# Fitting a helical minibinder to an exposed aromatic patch on a chalcone isomerase-like protein

The site on this *Aquimarina* chalcone isomerase-like protein presents three consecutive phenylalanines and a nearby methionine, bordered by charged side chains. A binder has to cover that uneven, greasy surface while meeting polar backbone and charges at its rim. The 67-residue minibinder examined here does so with two helices.

Target sequence: MKKLSLLFILLAIVGTTQAQVQVGDATLPSTVTFSGEDLTINGAGMREKFFFDIYAGGLYLKKKSTSASSIAAADETMAIKLHILSGMMSRSKMESALRDGFKKSTKGNTASLDKRINTFVGFIKDEIEEGQIYDIVYEKGKGSVIYKDGVEKGYVEGLDFKKALFNIWIGNNPADKGLKNEMLGAF

Starting binder: GNPQGPDEPPLQLIAAREAARAAMADIARVERELRRDPGSRALQRKLRKLQRSLALALAFIREMEAQ

Modelled complex:
């Protein structure tokens, strides 16, 4: 290995270190772009169940924040990336998890959101497989968008819907308290 | 399914059995991939992790069933 080649490798690594964040066996990018807006990873963690890694989840913001309430309420482009790690996460289980998550994030008060919840969950049509990437993105001026492997599947309008949706992960009754804490980036 | 009670033993046992079954499917898939790429360190590590997790889940299930 030539010394110049080693130096070039180190510089290339630094130059491409939009550093990746390792979460178990998943590698998440440190930056993403949605709607022409660059977002930086705020934190990431693992969704685990019964000793299995289900997915790696990352929260992406324009500006770092540890305030769940400010993040949820903000009319600002932001994203949650889910990197699927297990076949345990089927399409029907993702649907159930989203519906249960909305119930928890709204303390059971979903009446004003029900039609939009049904629409949003209905965008998840394909069976879920390990290695797939779901991006749940609030795009200011558009709404809450779901992407599968970079392909937009649909969107739902409303900041009230966005708040309920993001609070599934970062709210007071989160899907996984450990993942919430990691997404909020204790660091 | 019935309404989920938070963390009751019967619901946890049902969920653990479902997780174990899904893990067996994942293991079978990784084993097929390893047959196509036997030298893959990443696949070998993944298989070992899945097998360990399955063993833990099965031990949990056995303990719950012995109640």
């Amino acid at each position: 290995m030539k010394k110049l080649s080693l130096l070039f490798i180190l510089l290339a690594i630094v130059g491409t270190t939009q550093a990746q964040v390792q979460v178990g066996d998943a590698t998440l990018p440190s930056t993403v772009t949605f709607s022409g807006e660059d977002l930086t990873i705020n934190g990431a963690g693992m969704r685990e169940k019964f000793f299995f890694d289900i997915y790696a989840g990352g929260l992406y913001l324009k500006k770092k924040s540890t305030s769940a309430s400010s993040i949820a309420a903000a009319d600002e482009t932001m994203a949650i990336k889910l990197h699927i790690l297990s076949g345990m996460m089927s399409r029907s289980k993702m649907e159930s998890a989203l519906r249960d998550g909305f119930k928890k994030s709204t303390k059971g008060n979903t009446a004003s959101l029900d039609k939009r919840i049904n629409t949003f969950v209905g965008f998840i049509k394909d069976e879920i497989e390990e290695g797939q990437i779901y991006d749940i993105v609030y795009e200011k001026g558009k709404g809450s968008v779901i992407y599968k492997d970079g392909v937009e599947k649909g969107y739902v309008e409303g900041l009230d819907f966005k708040k309920a949706l993001f609070n599934i992960w970062i709210g007071n009754n989160p899907a996984d308290k450990g993942l919430k804490n990691e997404m909020l980036g204790a660091f | 399914g019935n309404p989920q009670g938070p963390d009751e033993p019967p619901l946890q046992l049902i969920a653990a059995r479902e997780a174990a079954r899904a893990a067996m499917a994942d293991i079978a898939r990784v084993e097929r991939e390893l047959r196509r790429d036997p030298g893959s360190r990443a696949l070998q590590r993944k298989l070992r992790k899945l097998q360990r997790s399955l063993a833990l889940a099965l031990a949990f299930i056995r303990e719950m069933e012995a109640q």

The target's Phe50 and Phe51 lie in a loop, and its Phe52 in a strand alongside Lys49, Asp53 and Ile54. Other target loops supply Asp25, Gly87, Met88 and Glu130, and a helix supplies Lys93. Positions count from 1 along each sequence.

All structures are predicted, and designs are ranked by a computational score, not by experiment. Each variant is made from, and compared with, the best design so far. Close-ups show the old side chain in gray, the new one in orange and target residues in blue.

## Leu50 to alanine, Leu54 to methionine and Phe60 to valine

All three positions lie on the binder's second helix. The two leucines barely touched the target's Phe52, whereas Phe60 packed against the target's Phe50.

The variant ranked far worse and had no confident pose. Losing the ring at position 60 plausibly left the aromatic patch less covered, but the three edits cannot be separated.

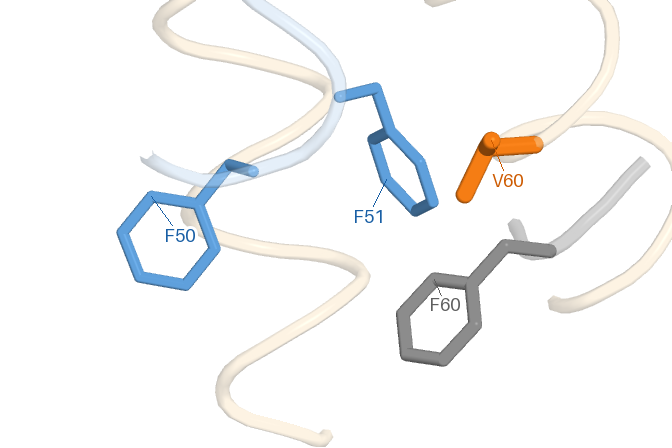
Binder Phe60 changed to valine, with target Phe50 and Phe51. Each close-up shows one of several predicted models, with close polar atoms joined by dashes; the text follows the consensus of the predictions, so the two can differ.

## Ala23 to methionine, Lys49 to threonine and Leu54 to valine

On the binder's first helix, Ala23 packed against the target's Phe52. On the second, Lys49 formed a salt bridge with the target's Asp53, and Leu54 only grazed that same Phe52.

This combination also ranked far worse, without a confident pose. Threonine cannot keep the salt bridge, methionine may crowd a space suited to alanine, and the two β-branched residues favor helices less. Any of these could contribute.

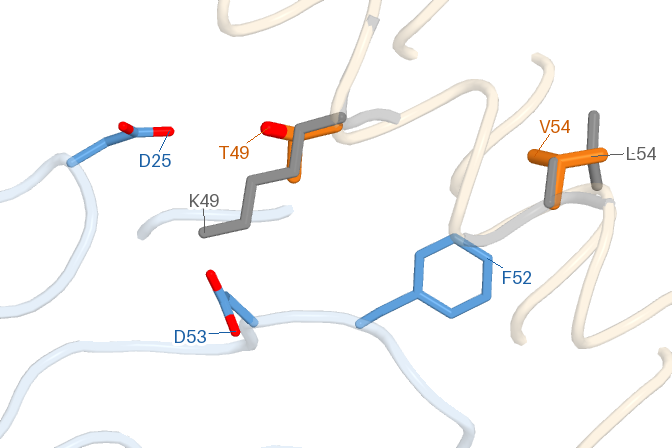
Binder Lys49 to threonine and Leu54 to valine, laid onto the earlier design's pose, with target Asp25, Phe52 and Asp53.

## Ala19 to phenylalanine, Ala22 to tyrosine and Ala57 to valine

Three binder alanines were enlarged together. On the first helix, Ala19 touched the target's Phe50, Phe52 and Met88, and Ala22 touched Met88. On the second, Ala57 touched the target's Phe52.

The variant ranked far better and became the running best. Phe19 kept the alanine's partners and also reached the target's Lys49 and Ile54. Tyr22 packed on the target's Gly87 and Met88 and hydrogen-bonded to the Gly87 backbone, while Val57 stayed on Phe52. The larger side chains probably fill space the alanines left open, though no single edit can be credited.

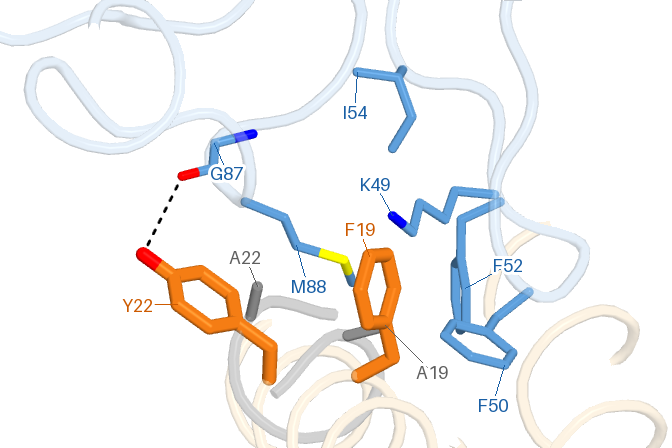
Binder Ala19 to phenylalanine and Ala22 to tyrosine, with target Lys49, Phe50, Phe52, Ile54, Gly87 and Met88.

## Leu56 to lysine

Leu56, on the binder's second helix, packed against the target's Phe51.

The lysine variant ranked better and took the lead. Lys56 packed on the same ring, so the contacts do not explain the improvement. Lysine may suit a partly exposed position, since its methylenes can lie on a ring while its charge stays in water.

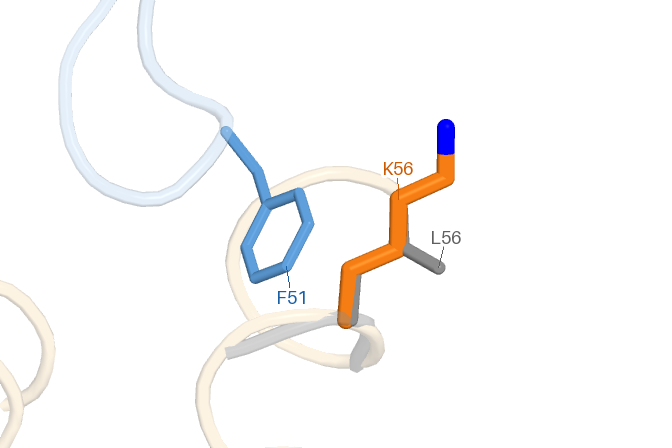
Binder Leu56 changed to lysine, with target Phe51.

## Ser53 to arginine

Ser53, also on the binder's second helix, hydrogen-bonded to the backbone of the target's Phe51 and packed against Phe52.

Arginine ranked far worse. It kept both interactions and added packing on Phe51 and a salt bridge with the target's Asp53, but the binder's Phe60 lost its contact with Phe51. A long side chain here may disturb how the helix seats on the rings, outweighing the added contacts.

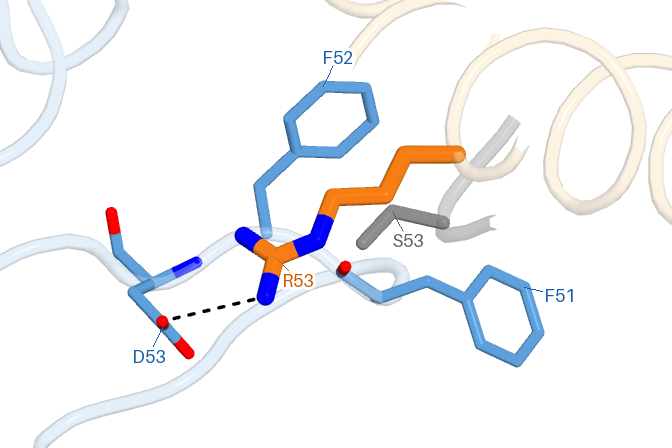
Binder Ser53 changed to arginine, with target Phe51, Phe52 and Asp53.

## Phe19 to glutamine

The binder's Phe19 lay against the target's Lys49, Phe50, Phe52, Ile54 and Met88.

The glutamine variant ranked far worse. Gln19 still touched Phe50 and Phe52 but reached none of the others. A flexible, polar amide is probably a poor substitute for a broad ring in this largely nonpolar hollow.

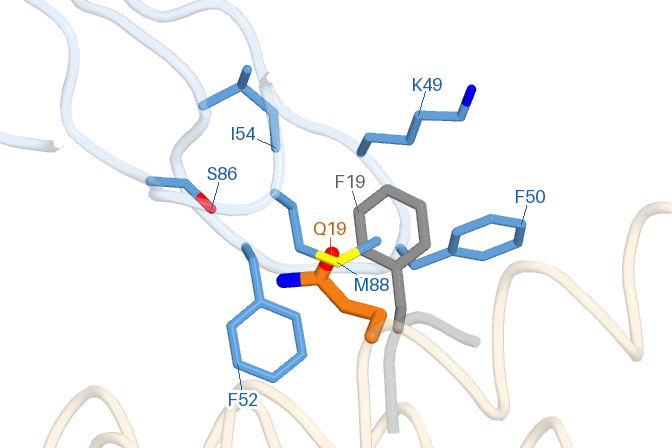
Binder Phe19 changed to glutamine, with target Lys49, Phe50, Phe52, Ile54, Ser86 and Met88.

## Ser53 to methionine

The binder's Ser53, with its hydrogen bond to the target's Phe51 backbone and its packing on Phe52, was next given a long, uncharged side chain.

The variant ranked far worse and had no confident pose. Methionine has no hydroxyl to offer the backbone, but arginine kept a hydrogen bond and also fell. Excess size is the likelier common cause.

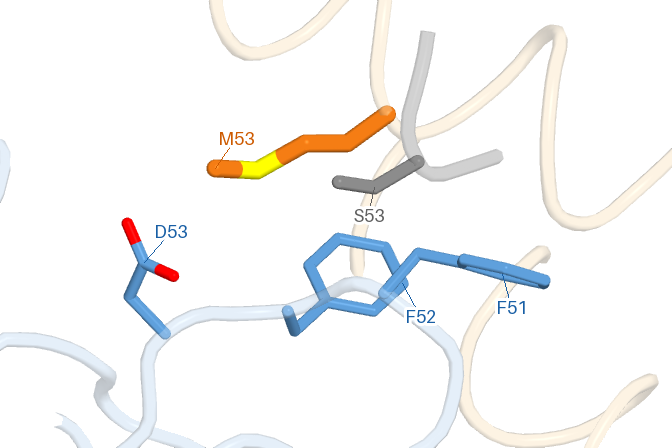
Binder Ser53 changed to methionine, with target Phe51, Phe52 and Asp53.

## Pro10 to alanine, Tyr22 to glutamate and Ser53 to arginine

Pro10, in a binder loop, had no steady contact with the target. The binder's Tyr22 packed on the target's Gly87 and Met88 and hydrogen-bonded to the Gly87 backbone, while Ser53 met the target's Phe51 backbone and Phe52.

The variant ranked far worse, with no confident pose. Arginine at position 53 had already caused a large fall alone and may suffice to explain this one. The effects of the other two edits remain unresolved.

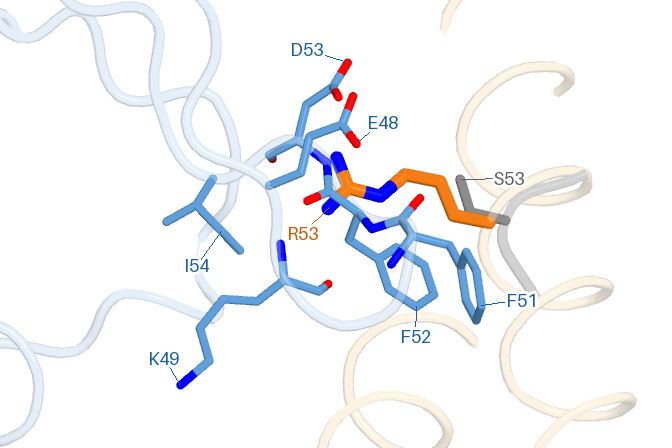
Binder Ser53 to arginine, laid onto the earlier design's pose, with target Glu48, Lys49, Phe51, Phe52, Asp53 and Ile54.

## Lys46 to aspartate

Lys46, on the binder's second helix, formed a salt bridge with the target's Glu130.

Reversing its charge ranked far worse and left no confident pose. Aspartate probably turns attraction into repulsion, and it is also a poorer helix former than lysine.

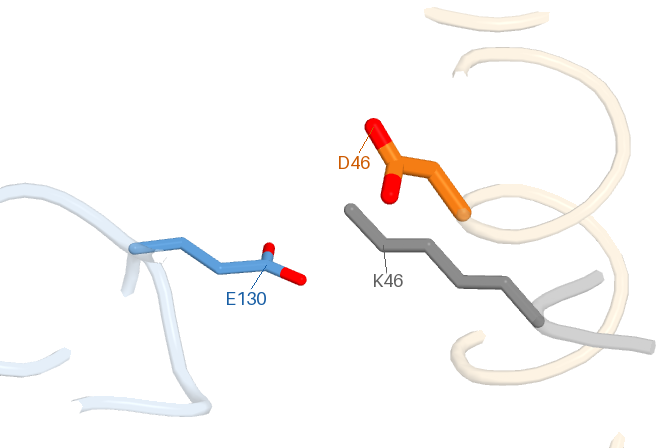
Binder Lys46 changed to aspartate, with target Glu130.

## Val57 to leucine

Val57, on the binder's second helix, packed only against the target's Phe52.

Leucine ranked better and became the running best. Leu57 spanned the target's Phe50 and Phe52, and the first helix's contacts shifted too. The binder's Asp26 now packed on the target's Gly87 and Met88, and its Arg29 formed a salt bridge with the target's Glu130. Meanwhile, binder Phe19 lost target Ile54, and binder Tyr22 lost both its packing and its hydrogen bond at target Gly87. Leucine's longer reach and greater helix preference probably both help, although the rearranged contacts may share the credit.

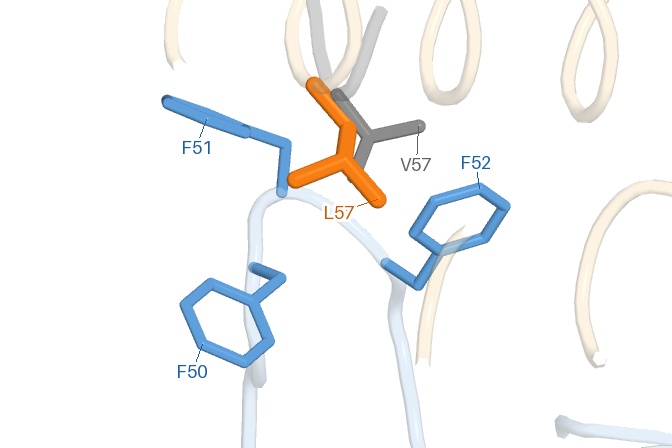
Binder Val57 changed to leucine, with target Phe50, Phe51 and Phe52.

## Phe19 to leucine

In this background, the binder's Phe19 packed on the target's Lys49, Phe50, Phe52 and Met88.

Leucine ranked far worse. It kept the hydrophobic partners but missed Lys49. The binder's Ala15 also came away from target Phe50, and its Asp26 from target Gly87 and Met88. A salt bridge from binder Glu18 to target Lys93 and packing of binder Ser53 on target Phe51 appeared, but evidently did not compensate. Together with the glutamine result, this suggests that the hollow favors a large, flat side chain and that hydrophobicity alone is insufficient.

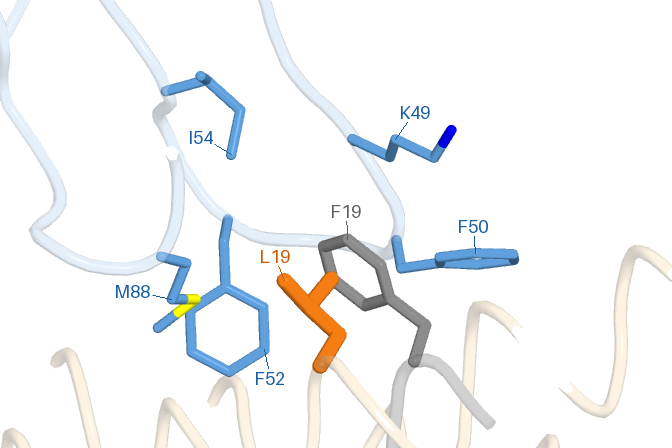
Binder Phe19 changed to leucine, with target Lys49, Phe50, Phe52, Ile54 and Met88.

## Asp26 to proline

Asp26, on the binder's first helix, rested against the target's Gly87 and Met88.

The proline variant ranked worse. Pro26 barely touched Met88 and no longer packed on Gly87. Losing contact with this loop is a likely cost, and proline, which lacks a backbone amide hydrogen, may also strain the helix.

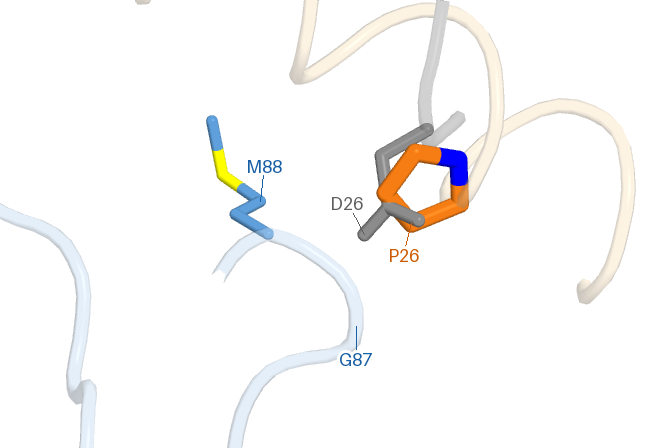
Binder Asp26 changed to proline, with target Gly87 and Met88.

## Leu57 to alanine

The binder's Leu57 bridged the target's Phe50 and Phe52.

Alanine ranked far worse and gave no confident pose. Because alanine forms helices readily, lost packing is the more plausible cause. The starting binder did adopt a pose with alanine here, so the severity may depend on the other substitutions.

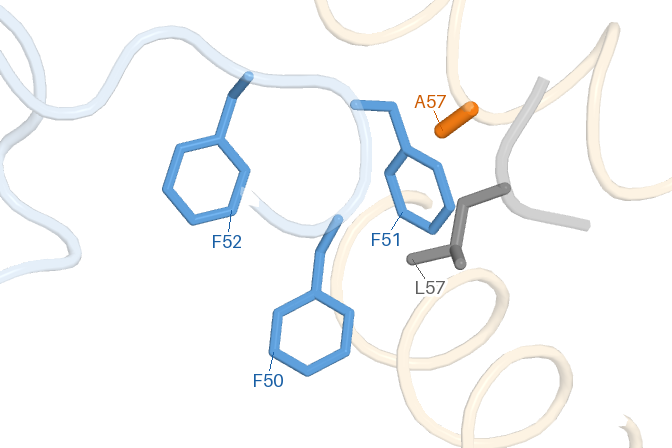
Binder Leu57 changed to alanine, with target Phe50, Phe51 and Phe52.

## Asp26 to isoleucine

The binder's Asp26, packed on the target's Gly87 and Met88, was here exchanged for a branched hydrophobic residue.

The variant ranked worse. Ile26 packed on Met88, as the binder's Ala23 now did too, but it missed Gly87. The salt bridge from binder Arg29 to target Glu130 also disappeared. Both replacements at position 26 gave up Gly87, suggesting that fit against this loop matters more than added hydrophobicity.

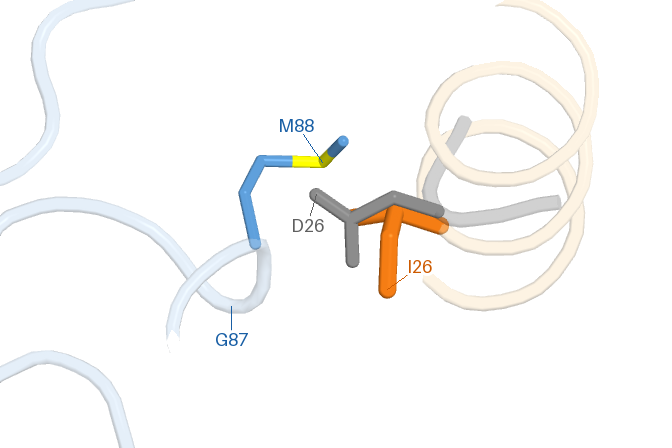
Binder Asp26 changed to isoleucine, with target Gly87 and Met88.

## Arg29 to tyrosine

Arg29, on the binder's first helix, paired with the target's Glu130.

Tyrosine ranked worse and made no steady contact with the target. The binder's Phe19 regained target Ile54, but its Asp26 lost target Gly87. The fall probably reflects the missing salt bridge, which a neutral ring cannot supply.

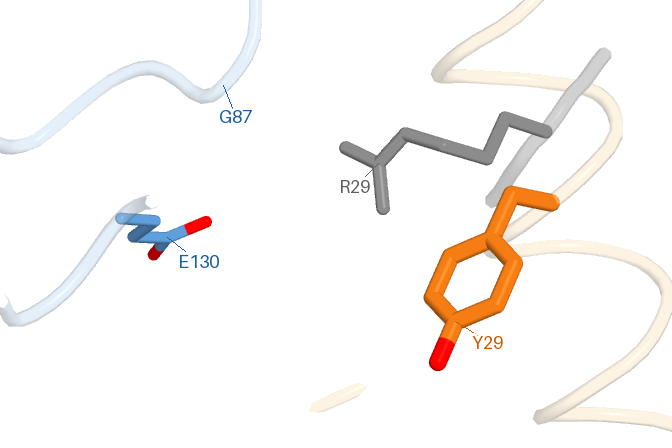
Binder Arg29 changed to tyrosine, with target Gly87 and Glu130.

## The highest-ranked design

The best design overall carries Phe19, Tyr22, Lys56 and Leu57. It ranked far better than the start, and its predicted interface is confident.

Its sequence: GNPQGPDEPPLQLIAAREFARYAMADIARVERELRRDPGSRALQRKLRKLQRSLAKLLAFIREMEAQ

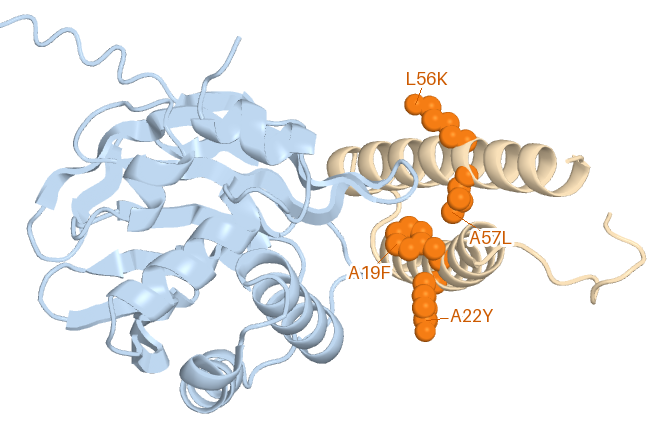
The whole complex, with the target in pale blue, the binder in pale orange and side chains that differ from the start as orange spheres.

## What the predictions favor at this site

The predictions favor close coverage of the target's phenylalanines from both helices. The clearest preferences are an aromatic ring at binder position 19, reaching target Lys49, Phe50, Phe52 and Met88, and leucine at position 57, spanning target Phe50 and Phe52. Binder Phe60, Leu50 and the alanines at 15, 16 and 23 complete the cover, although none was varied alone. Neither was binder Tyr22, which ends up against target Lys93.

Around this core, the favored binder residues are polar. Small Ser53 meets the backbone of target Phe51, Lys56 outranks leucine against that ring, and Asp26 fits the target's Gly87–Met88 loop. Positive charges face the acidic rim, with binder Arg29 and Lys46 pairing with target Glu130, and binder Lys49 with target Asp25 and Asp53.

The changes to avoid in the binder are smaller side chains at 19 or 57, long ones at 53, proline or isoleucine at 26, and removal or reversal of the positive charges facing the target's Glu130.